The target is an EthD family reductase from an Alphaproteobacteria bacterium: MTHAFVVQLHIPAEHEAEFNRVYDTEHFPMLSKVPGVRSAARYRLEHSTVPGMQRYLTIYELDSPDVMKSAAWEKAGAYGDWATNIRPLLTSRHHSVFERIA

The starting binder is an antibody Fv: VH: QVQLQQSGPRLVRPSQTLSLTCAISGDSSSSFSYSVSWIRQSPSRGLEWLGRTYSSSSGGDDYAVSVKSRITVNPDTSRNQFTLQLNSVTPEDTALYYCARSSFFGDDINYYFDYWGQGTLVTVSS VL: QSALTQPASVSGSPGQSITISCTGTSSDVDKIALPSWYQQHPDKAPKVLLYEIRKRPSGVSSRFSGSKSGNTASLTISGLQAEDQADYHCSSFNVDLGFVFGGGTKLTVL

A model of the two together, with the target as the first chain:
């Protein structure tokens, strides 16, 4: 049974270029390689009915929620400039886990 | 109000195994995971992280290189208890031993210790 | 040896501001990711003061502030008080080494 880990992020426009560079070259690839991550994709918001919806979405398909409770996951999340340089600049972040039902 | 309570012997002879237990109480949240670390303190080395294990049985272990060949941290997640075993001790292992907790959810990971045990001074001596 | 360098001691007078530094090496292995700071009074366990560079847990005075520039984290204590006399430890997570601590700084309030 698989699960989706859903990350919704917002960052000020002046930091977007560096945010995407670090996410695409460090944070996203490192997390995507963690054992138990089946697939991953990043998305930019096109439209929403929710005012102020975060502009960036990442979905990781996981074998189970326990993948995120592993040392491998924690070390991957700590790699590079994400934790130090990008996380402090985020203005909104939501994290959710969904169980696949169909 | 999370509490970490340590127990174990205070005197261990050289070449024996140092064994300490950390019991965690007061945490009722099922949405959070945590890891439990063992950290020791001595005048010559300051604070030294030894290793950790996770509240989830599938989380694995992570050990400091300096003790990796001699250390095990054993979870009993059903009782929220975490036991340090350090084999083949020498007088250089004399220190004040702490257990400490880190919590996380997803990639919103806390790389700090929010709660600490009371400390156990362990003397390794003949 | 500690992968993080702190001054062995600092001192200040009541009401002054002091700053304690915590520096990793310039290598990627010793890079400070998300520094945290702990206060330790004699015969007590360490207590977290700051995490994620500058965030304060509930109950920690706004007199404690943090910053990071390059591979150096800083803890600043403003309006120094007698009860601030303690040992201060920085910590960070290193992907290869796990958690690392500085050697500690003894703050004396004169």
């Amino acid at each position: 049974m698989t699960h989706a880990f859903v990350v919704q992020l917002h960052i000020p426009a002046e930091h977007e270029a560096e945010f995407n560079r670090v996410y695409d070259t460090e944070h996203f690839p490192m997390l995507s390689k963690v054992p138990g991550v089946r697939s991953a994709a990043r998305y930019r918001l096109e439209h929403s009915t929710v005012p102020g919806m975060q502009r960036y979405l990442t979905i990781y398909e996981l074998d189970s929620p326990d993948v995120m409770k592993s040392a491998a996951w924690e070390k991957a999340g700590a790699y590079g400039d994400w934790a130090t340089n990008i996380r402090p600049l985020l203005t909104s972040r939501h994290h959710s886990v969904f169980e696949r039902i169909a | 109000q999370v509490q970490l309570q340590q127990s174990g012997p205070r005197l261990v002879r050289p070449s024996q195994t140092l064994s300490l237990t950390c019991a965690i109480s007061g945490d009722s949240s099922s949405s959070f995971s945590y890891s439990v670390s063992w950290i020791r303190q001595s005048p010559s080395r300051g604070l030294e992280w030894l290793g950790r294990t996770y509240s989830s049985s599938s989380g694995g272990d992570d050990y400091a290189v300096s003790v990796k060949s001699r250390i095990t941290v054993n979870p009993d997640t059903s009782r929220n208890q975490f036991t340090l075993q350090l084999n083949s001790v020498t007088p250089e292992d004399t220190a004040l031993y702490y257990c400490a907790r880190s919590s996380f959810f997803g990639d919103d990971i806390n790389y700090y210790f929010d709660y600490w045990g009371q400390g156990t001074l362990v003397t390794v001596s003949s | 040896q500690s992968a993080l360098t702190q001054p062995a001691s600092v001192s200040g007078s009541p009401g002054q501001s002091i700053t304690i530094s915590c520096t990793g090496t310039s290598s990627d292995v010793d890079k400070i990711a998300l520094p945290s700071w702990y206060q330790q009074h004699p015969d007590k366990a360490p207590k977290v003061l700051l995490y994620e560079i500058r965030k304060r847990p509930s109950g920690v005075s706004s007199r404690f502030s943090g910053s990071k520039s390059g591979n150096t984290a800083s803890l600043t204590i403003s309006g120094l008080q007698a009860e601030d006399q303690a040992d201060y430890h920085c910590s960070s997570f290193n992907v290869d080494l796990g958690f690392v601590f500085g050697g500690g700084t003894k703050l004396t309030v004169l």

The site is mostly helical, running from target Pro65 to Leu90, with Arg93 and His95 on a strand. Binder residues are marked HC (heavy chain) or LC (light chain) and numbered sequentially along each chain; unmarked residues are the target's. Every structure and effect on binding here comes from computation, not experiment. The parent sequence is the best design so far.

## Variant 1

Does HC Tyr54Leu/Ser58Phe with LC Lys31Leu/Ala33Asp make the binder stick better?

Result: No, predicted binding is far worse. In the parent sequence, HC Tyr54 and HC Ser58 hydrogen-bond to Glu74 and Asp66, and LC Lys31 pairs with Asp81. Their hydrophobic replacements cannot make these bonds, which may explain the loss, but the variant cannot be placed reliably.

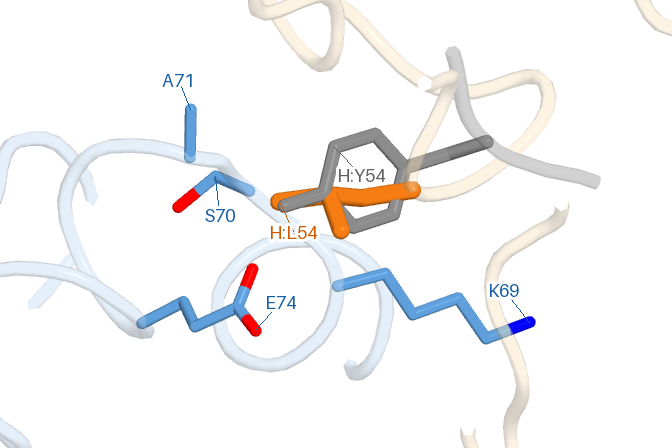
HC Tyr54Leu, with the old side chain gray, the new one orange, and target Lys69, Ser70, Ala71 and Glu74 blue. Each close-up shows one of several predicted models, with close polar atoms joined by dashes; only those that persist from model to model count as bonds in the text.

## Variant 2

Is HC Ser56Ile with LC Ala33Tyr/Leu34Tyr/Phe93Tyr likely to harm binding?

Result: Yes, it is predicted to be harmful. Every side chain grows, possibly crowding the packing against Lys69, Lys75, Ala78 and Ala83. The modelled complex is too uncertain to confirm this.

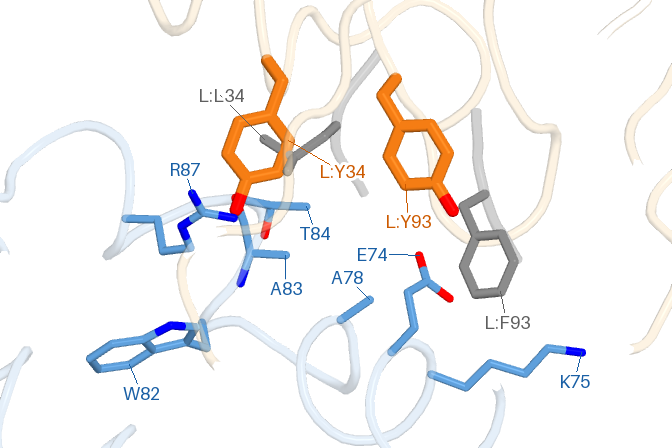
LC Leu34Tyr/Phe93Tyr with target Lys75, Ala78, Ala83 and Arg87.

## Variant 3

Which binds more strongly, HC Tyr54Phe/Phe104Leu/Gly106Arg/Tyr111Trp or the parent sequence?

Result: Neither; they are predicted to be equivalent. Hydrogen bonds to Trp73, Glu74, Ala78 and His95 disappear, but HC Phe54 still lies against Lys69 through Ala71, and HC Trp111 covers Gly77, Ala78 and Ala83. Aromatic packing may compensate.

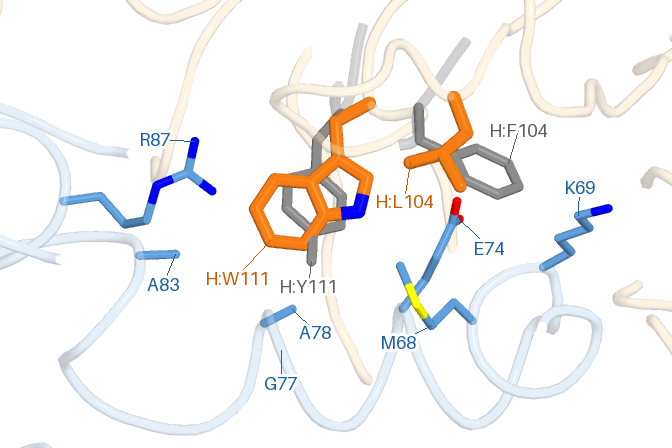
HC Phe104Leu/Tyr111Trp with target Lys69, Glu74, Gly77, Ala78 and Ala83.

## Variant 4

With HC Ser58Tyr/Asp107Leu, does the binder hold on any differently?

Result: Not really, by prediction. HC Leu107 trades hydrogen bonds to His27 and His95 for packing among Phe5, His27, Leu31 and Trp73, a largely hydrophobic patch. HC Tyr58 likewise swaps a bond to Asp66 for packing. Gains and losses seem to cancel.

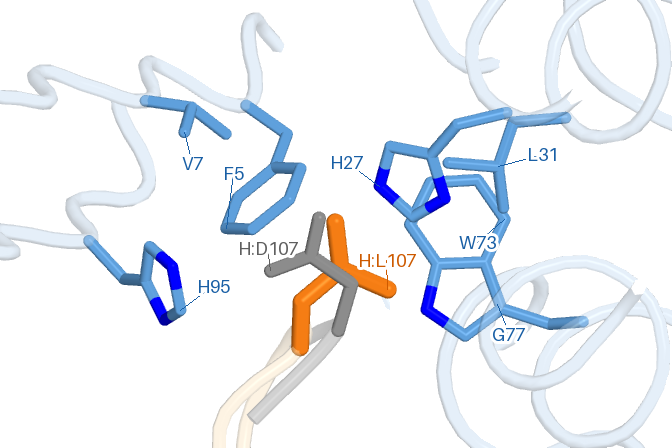
HC Asp107Leu with target Phe5, His27, Leu31, Trp73 and His95.

## Variant 5

Suppose LC Leu34Gln is introduced. What happens to binding?

Result: Little change is expected. Glutamine keeps leucine's contact with Ala83 and adds a hydrogen bond to its backbone, while HC Ser58 loses its bond to Asp66.

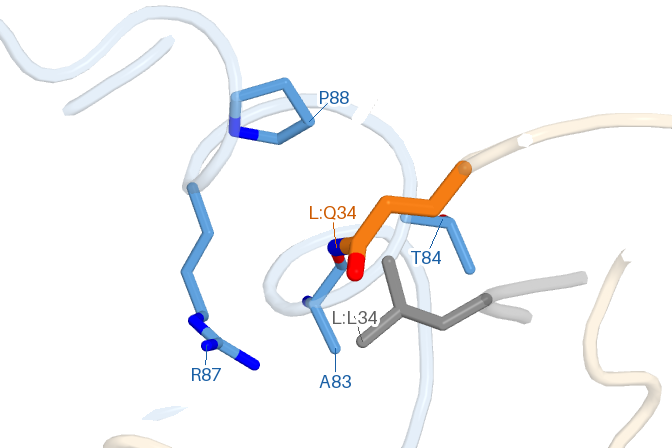
LC Leu34Gln with target Ala83, Thr84, Arg87 and Pro88.

## Variant 6

Does HC Ser103Asp/Phe104Leu/Asp108Ser with LC Lys55Arg give the target a stronger partner?

Result: Yes, a stronger predicted partner, which becomes the parent sequence. HC Ser108 gives up the salt bridge to Arg93, and HC Leu104 the packing on Lys69. HC Asp103 makes no stable contact, and LC Arg55 keeps a positive charge near Arg93. However, HC Phe105 now meets Phe5 and Met68, and HC Phe32 reaches Val97. This hydrophobic packing may outweigh the losses, though no single mutation can be credited.

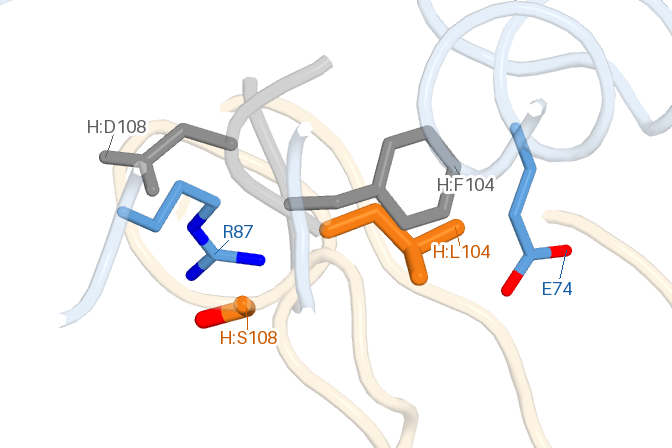
HC Phe104Leu/Asp108Ser with target Glu74 and Arg87, the old binder overlaid on the new pose.

## Variant 7

Does HC Arg52Ile make the binder stick better?

Result: No, predicted binding is far worse. Arginine forms a salt bridge with Glu74, whereas the shorter, uncharged isoleucine makes no lasting contact. As the only mutation, it points to that charge pair as an anchor.

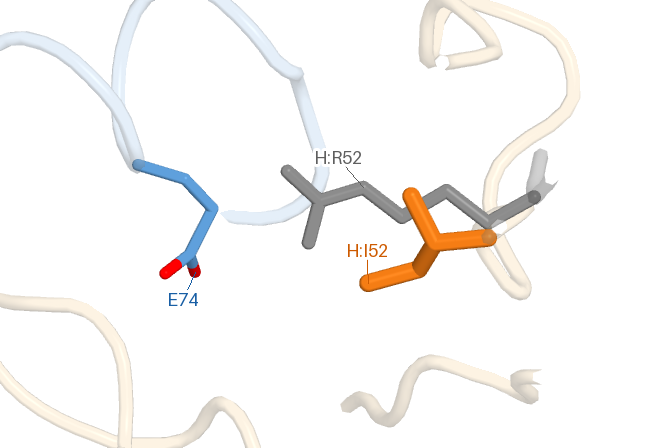
HC Arg52Ile with target Glu74.

## Variant 8

Is HC Ser55Asn/Gly106Leu/Tyr111Arg with LC Arg55Lys likely to be harmful?

Result: No, it is predicted to be neutral. HC Leu106 packs against Met68, His95 and Val97, but HC Phe105 and HC Phe32 lose their hold on that area, suggesting that one hydrophobic contact replaces another. HC Arg111 exchanges packing on Ala78 for a bond to the Glu74 backbone.

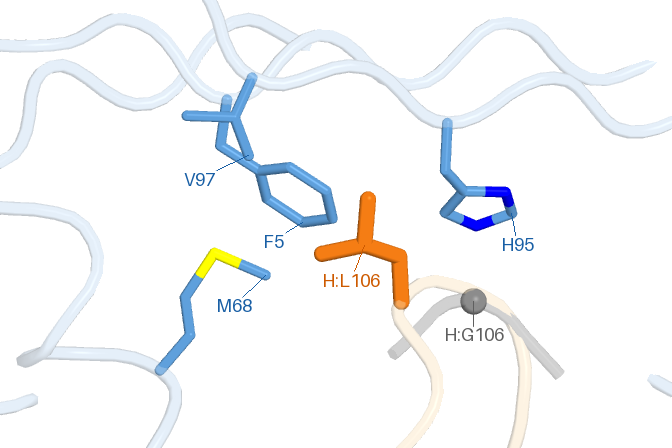
HC Gly106Leu with target Phe5, Met68, His95 and Val97.

## Variant 9

Which binds more strongly, HC Ser102Pro or the parent sequence?

Result: The variant is predicted to be stronger and is carried forward. Neither residue steadily touches the target, but the binder shifts: HC Ser33 bonds to Asp66 and HC Tyr54 to the Ala71 backbone, while some packing on Met68 and Lys69 goes. Proline restricts the backbone and may favor a better shape of CDR-H3, the third HC binding loop.

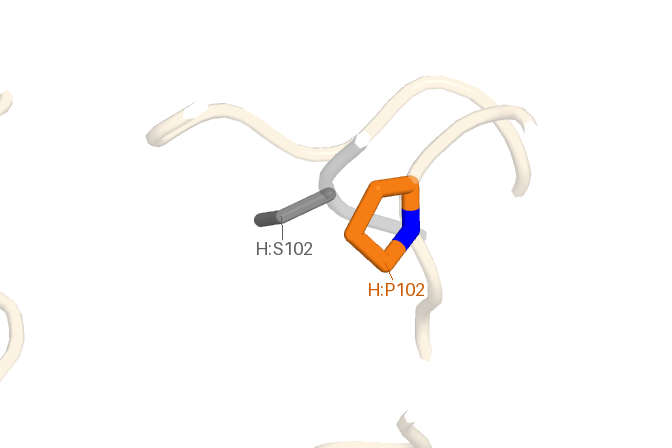
HC Ser102Pro, with no target residue close enough to draw.

## Variant 10

With HC Ser56Asn/Leu104Phe and LC Ile32Leu/Phe93Leu, does the binder hold on differently?

Result: Yes, its predicted hold is much weaker. LC Phe93 rests on Lys75 and Ala78, whereas leucine only grazes Ala78, and LC Ala33 also leaves Ala83. HC Asn56 keeps the bond to Asp66, and the HC Phe104 backbone bonds to Lys69. Lost LC packing is therefore a plausible cause, though not an isolated one.

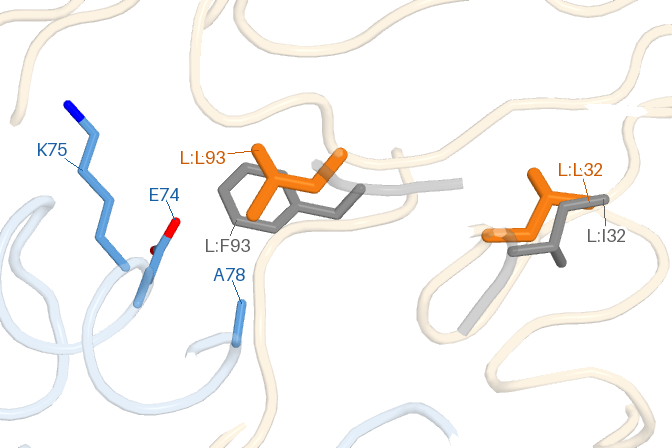
LC Ile32Leu/Phe93Leu with target Glu74, Lys75 and Ala78.

## Variant 11

Suppose HC Ser58Leu is introduced. What happens to binding?

Result: The prediction shows little change. Serine and leucine both merely brush Asp66 and Ser70, so the added bulk apparently finds little to pack against.

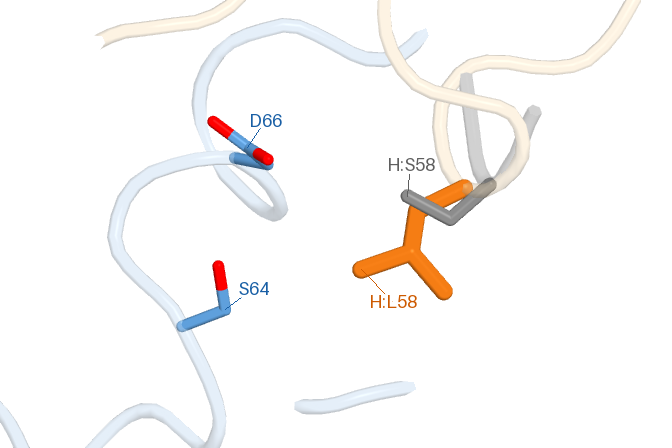
HC Ser58Leu with target Ser64 and Asp66.

## Variant 12

Does HC Tyr54Trp/Ser108Asp/Tyr111His with LC Leu34Ala make a stronger partner?

Result: No, a far weaker one is predicted. The binder moves, HC Trp54 loses tyrosine's contacts with Ser70, Ala71 and Glu74, and HC His111 lets go of Glu74 and Ala78. LC Ala34 no longer packs against Arg87. A new salt bridge from HC Asp108 to Arg87 apparently cannot make up for this.

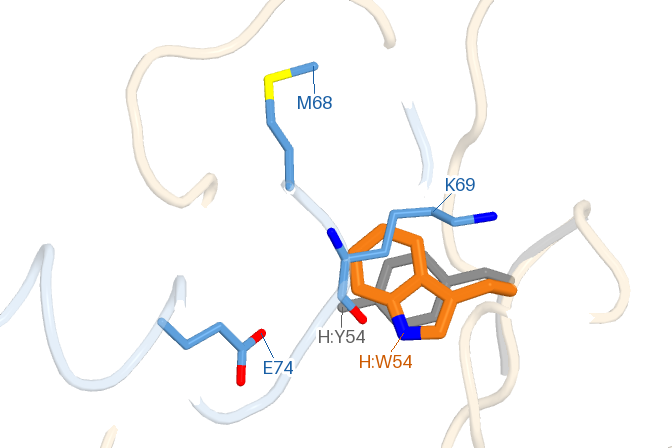
HC Tyr54Trp with target Met68, Lys69 and Glu74, the old binder overlaid on the new pose.

## Variant 13

Does LC Arg55Lys make the binder stick better?

Result: No, predicted binding stays roughly where it was. Both residues put a positive charge beside Arg93. This suggests that the arginine contributes little to the gain in variant 6.

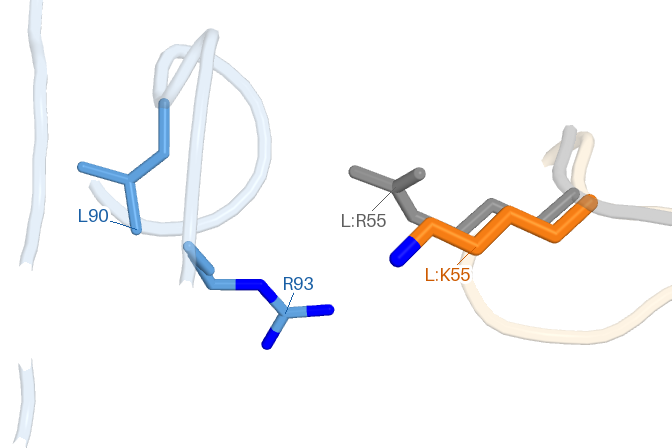
LC Arg55Lys with target Leu90 and Arg93.

## Variant 14

Is HC Ser108Tyr/Tyr111His likely to be harmful?

Result: Yes, weaker binding is expected. HC Tyr108 gains packing on Phe5 and His95, but HC His111 loses the bond to the Glu74 backbone and the packing on Glu74 and Ala78. Since tryptophan and arginine appear here in neutral variants, histidine may simply be too short.

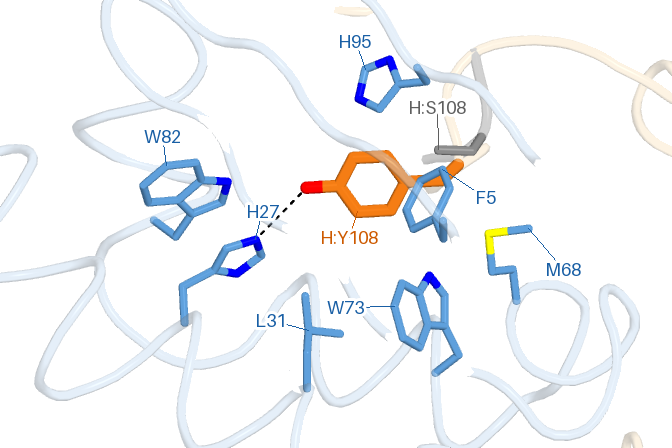
HC Ser108Tyr with target Phe5, His27, Trp73 and His95.

## Variant 15

Which binds more strongly, HC Ser58Asn or the parent sequence?

Result: Neither, as modelled. Serine skims Asp66 and Ser70, and asparagine only Ser70, consistent with a tolerant position at the rim.

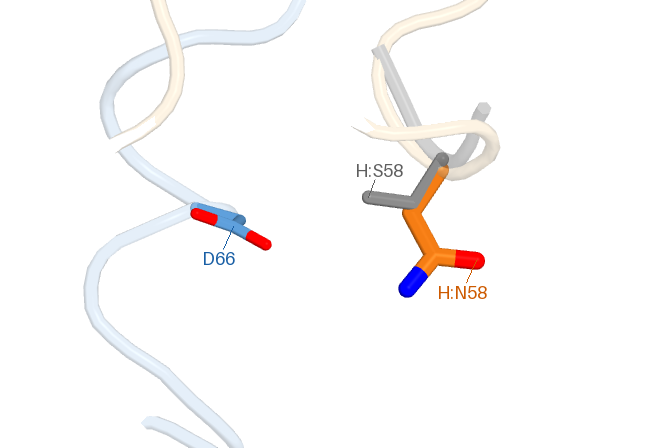
HC Ser58Asn with target Asp66.

## Variant 16

With HC Ile109Gly and LC Pro35Val, does the binder hold on differently?

Result: Yes, it is predicted to hold on far better, and both mutations are kept. Before and after, HC position 109 only grazes Arg87 and LC position 35 has no stable contact. Nearby, HC Asn110 now packs against Glu74 and hydrogen-bonds to it, while HC Ser33 moves from Asp66 to Lys69. Adding glycine and removing proline may let the loops settle differently, but their effects cannot be separated.

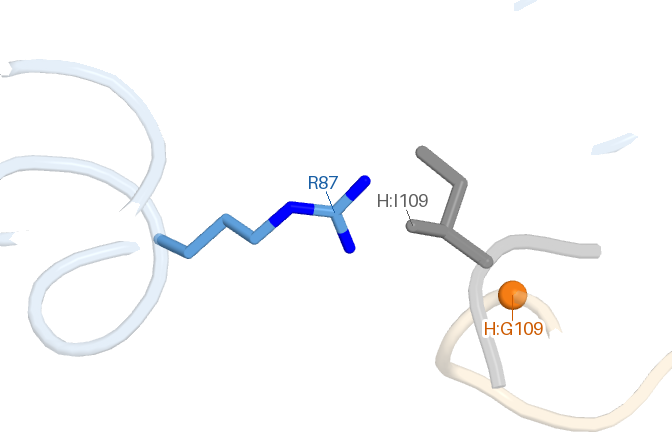
HC Ile109Gly with target Arg87.

## What the target wants

The best design is variant 16, predicted to bind far better than the start. It carries HC Ser102Pro/Ser103Asp/Phe104Leu/Asp108Ser/Ile109Gly and LC Pro35Val/Lys55Arg.

Its sequence is: VH: QVQLQQSGPRLVRPSQTLSLTCAISGDSSSSFSYSVSWIRQSPSRGLEWLGRTYSSSSGGDDYAVSVKSRITVNPDTSRNQFTLQLNSVTPEDTALYYCARPDLFGDSGNYYFDYWGQGTLVTVSS VL: QSALTQPASVSGSPGQSITISCTGTSSDVDKIALVSWYQQHPDKAPKVLLYEIRRRPSGVSSRFSGSKSGNTASLTISGLQAEDQADYHCSSFNVDLGFVFGGGTKLTVL

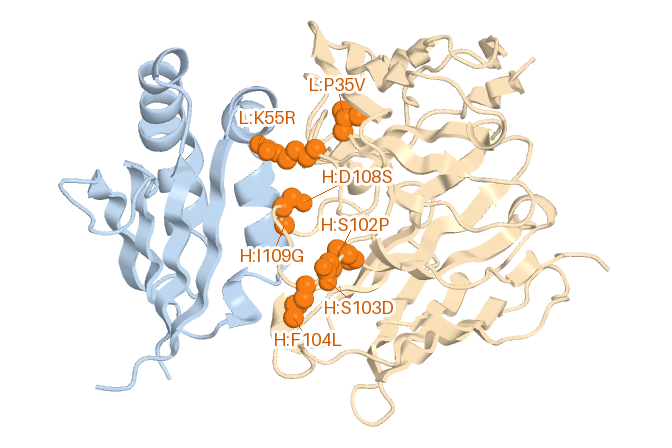
The final complex, with the target pale blue, the binder pale orange and side chains that differ from the start as orange spheres.

The predictions favor surrounding Glu74 with a positive charge from HC Arg52, a tyrosine-sized ring at HC 54, a hydrogen bond from HC Asn110 and a long or large side chain at HC 111. The best design also keeps LC Phe93 against Lys75 and Ala78, and pairs HC Asp62 with Lys75, LC Lys31 with Asp81, and LC Glu52 with Arg87 and Arg93.

The favored mutations, including proline at HC 102 and glycine at HC 109 together with valine at LC 35, seem to work mainly by positioning other residues. Changes at HC 58 and extra hydrophobic bulk at HC 106 or 107 bring no predicted gain. The clearest thing to avoid is losing HC Arg52. With less certainty, since they come with other mutations, the predictions also disfavor leucine or tryptophan at HC 54, histidine at HC 111 and replacing LC Phe93.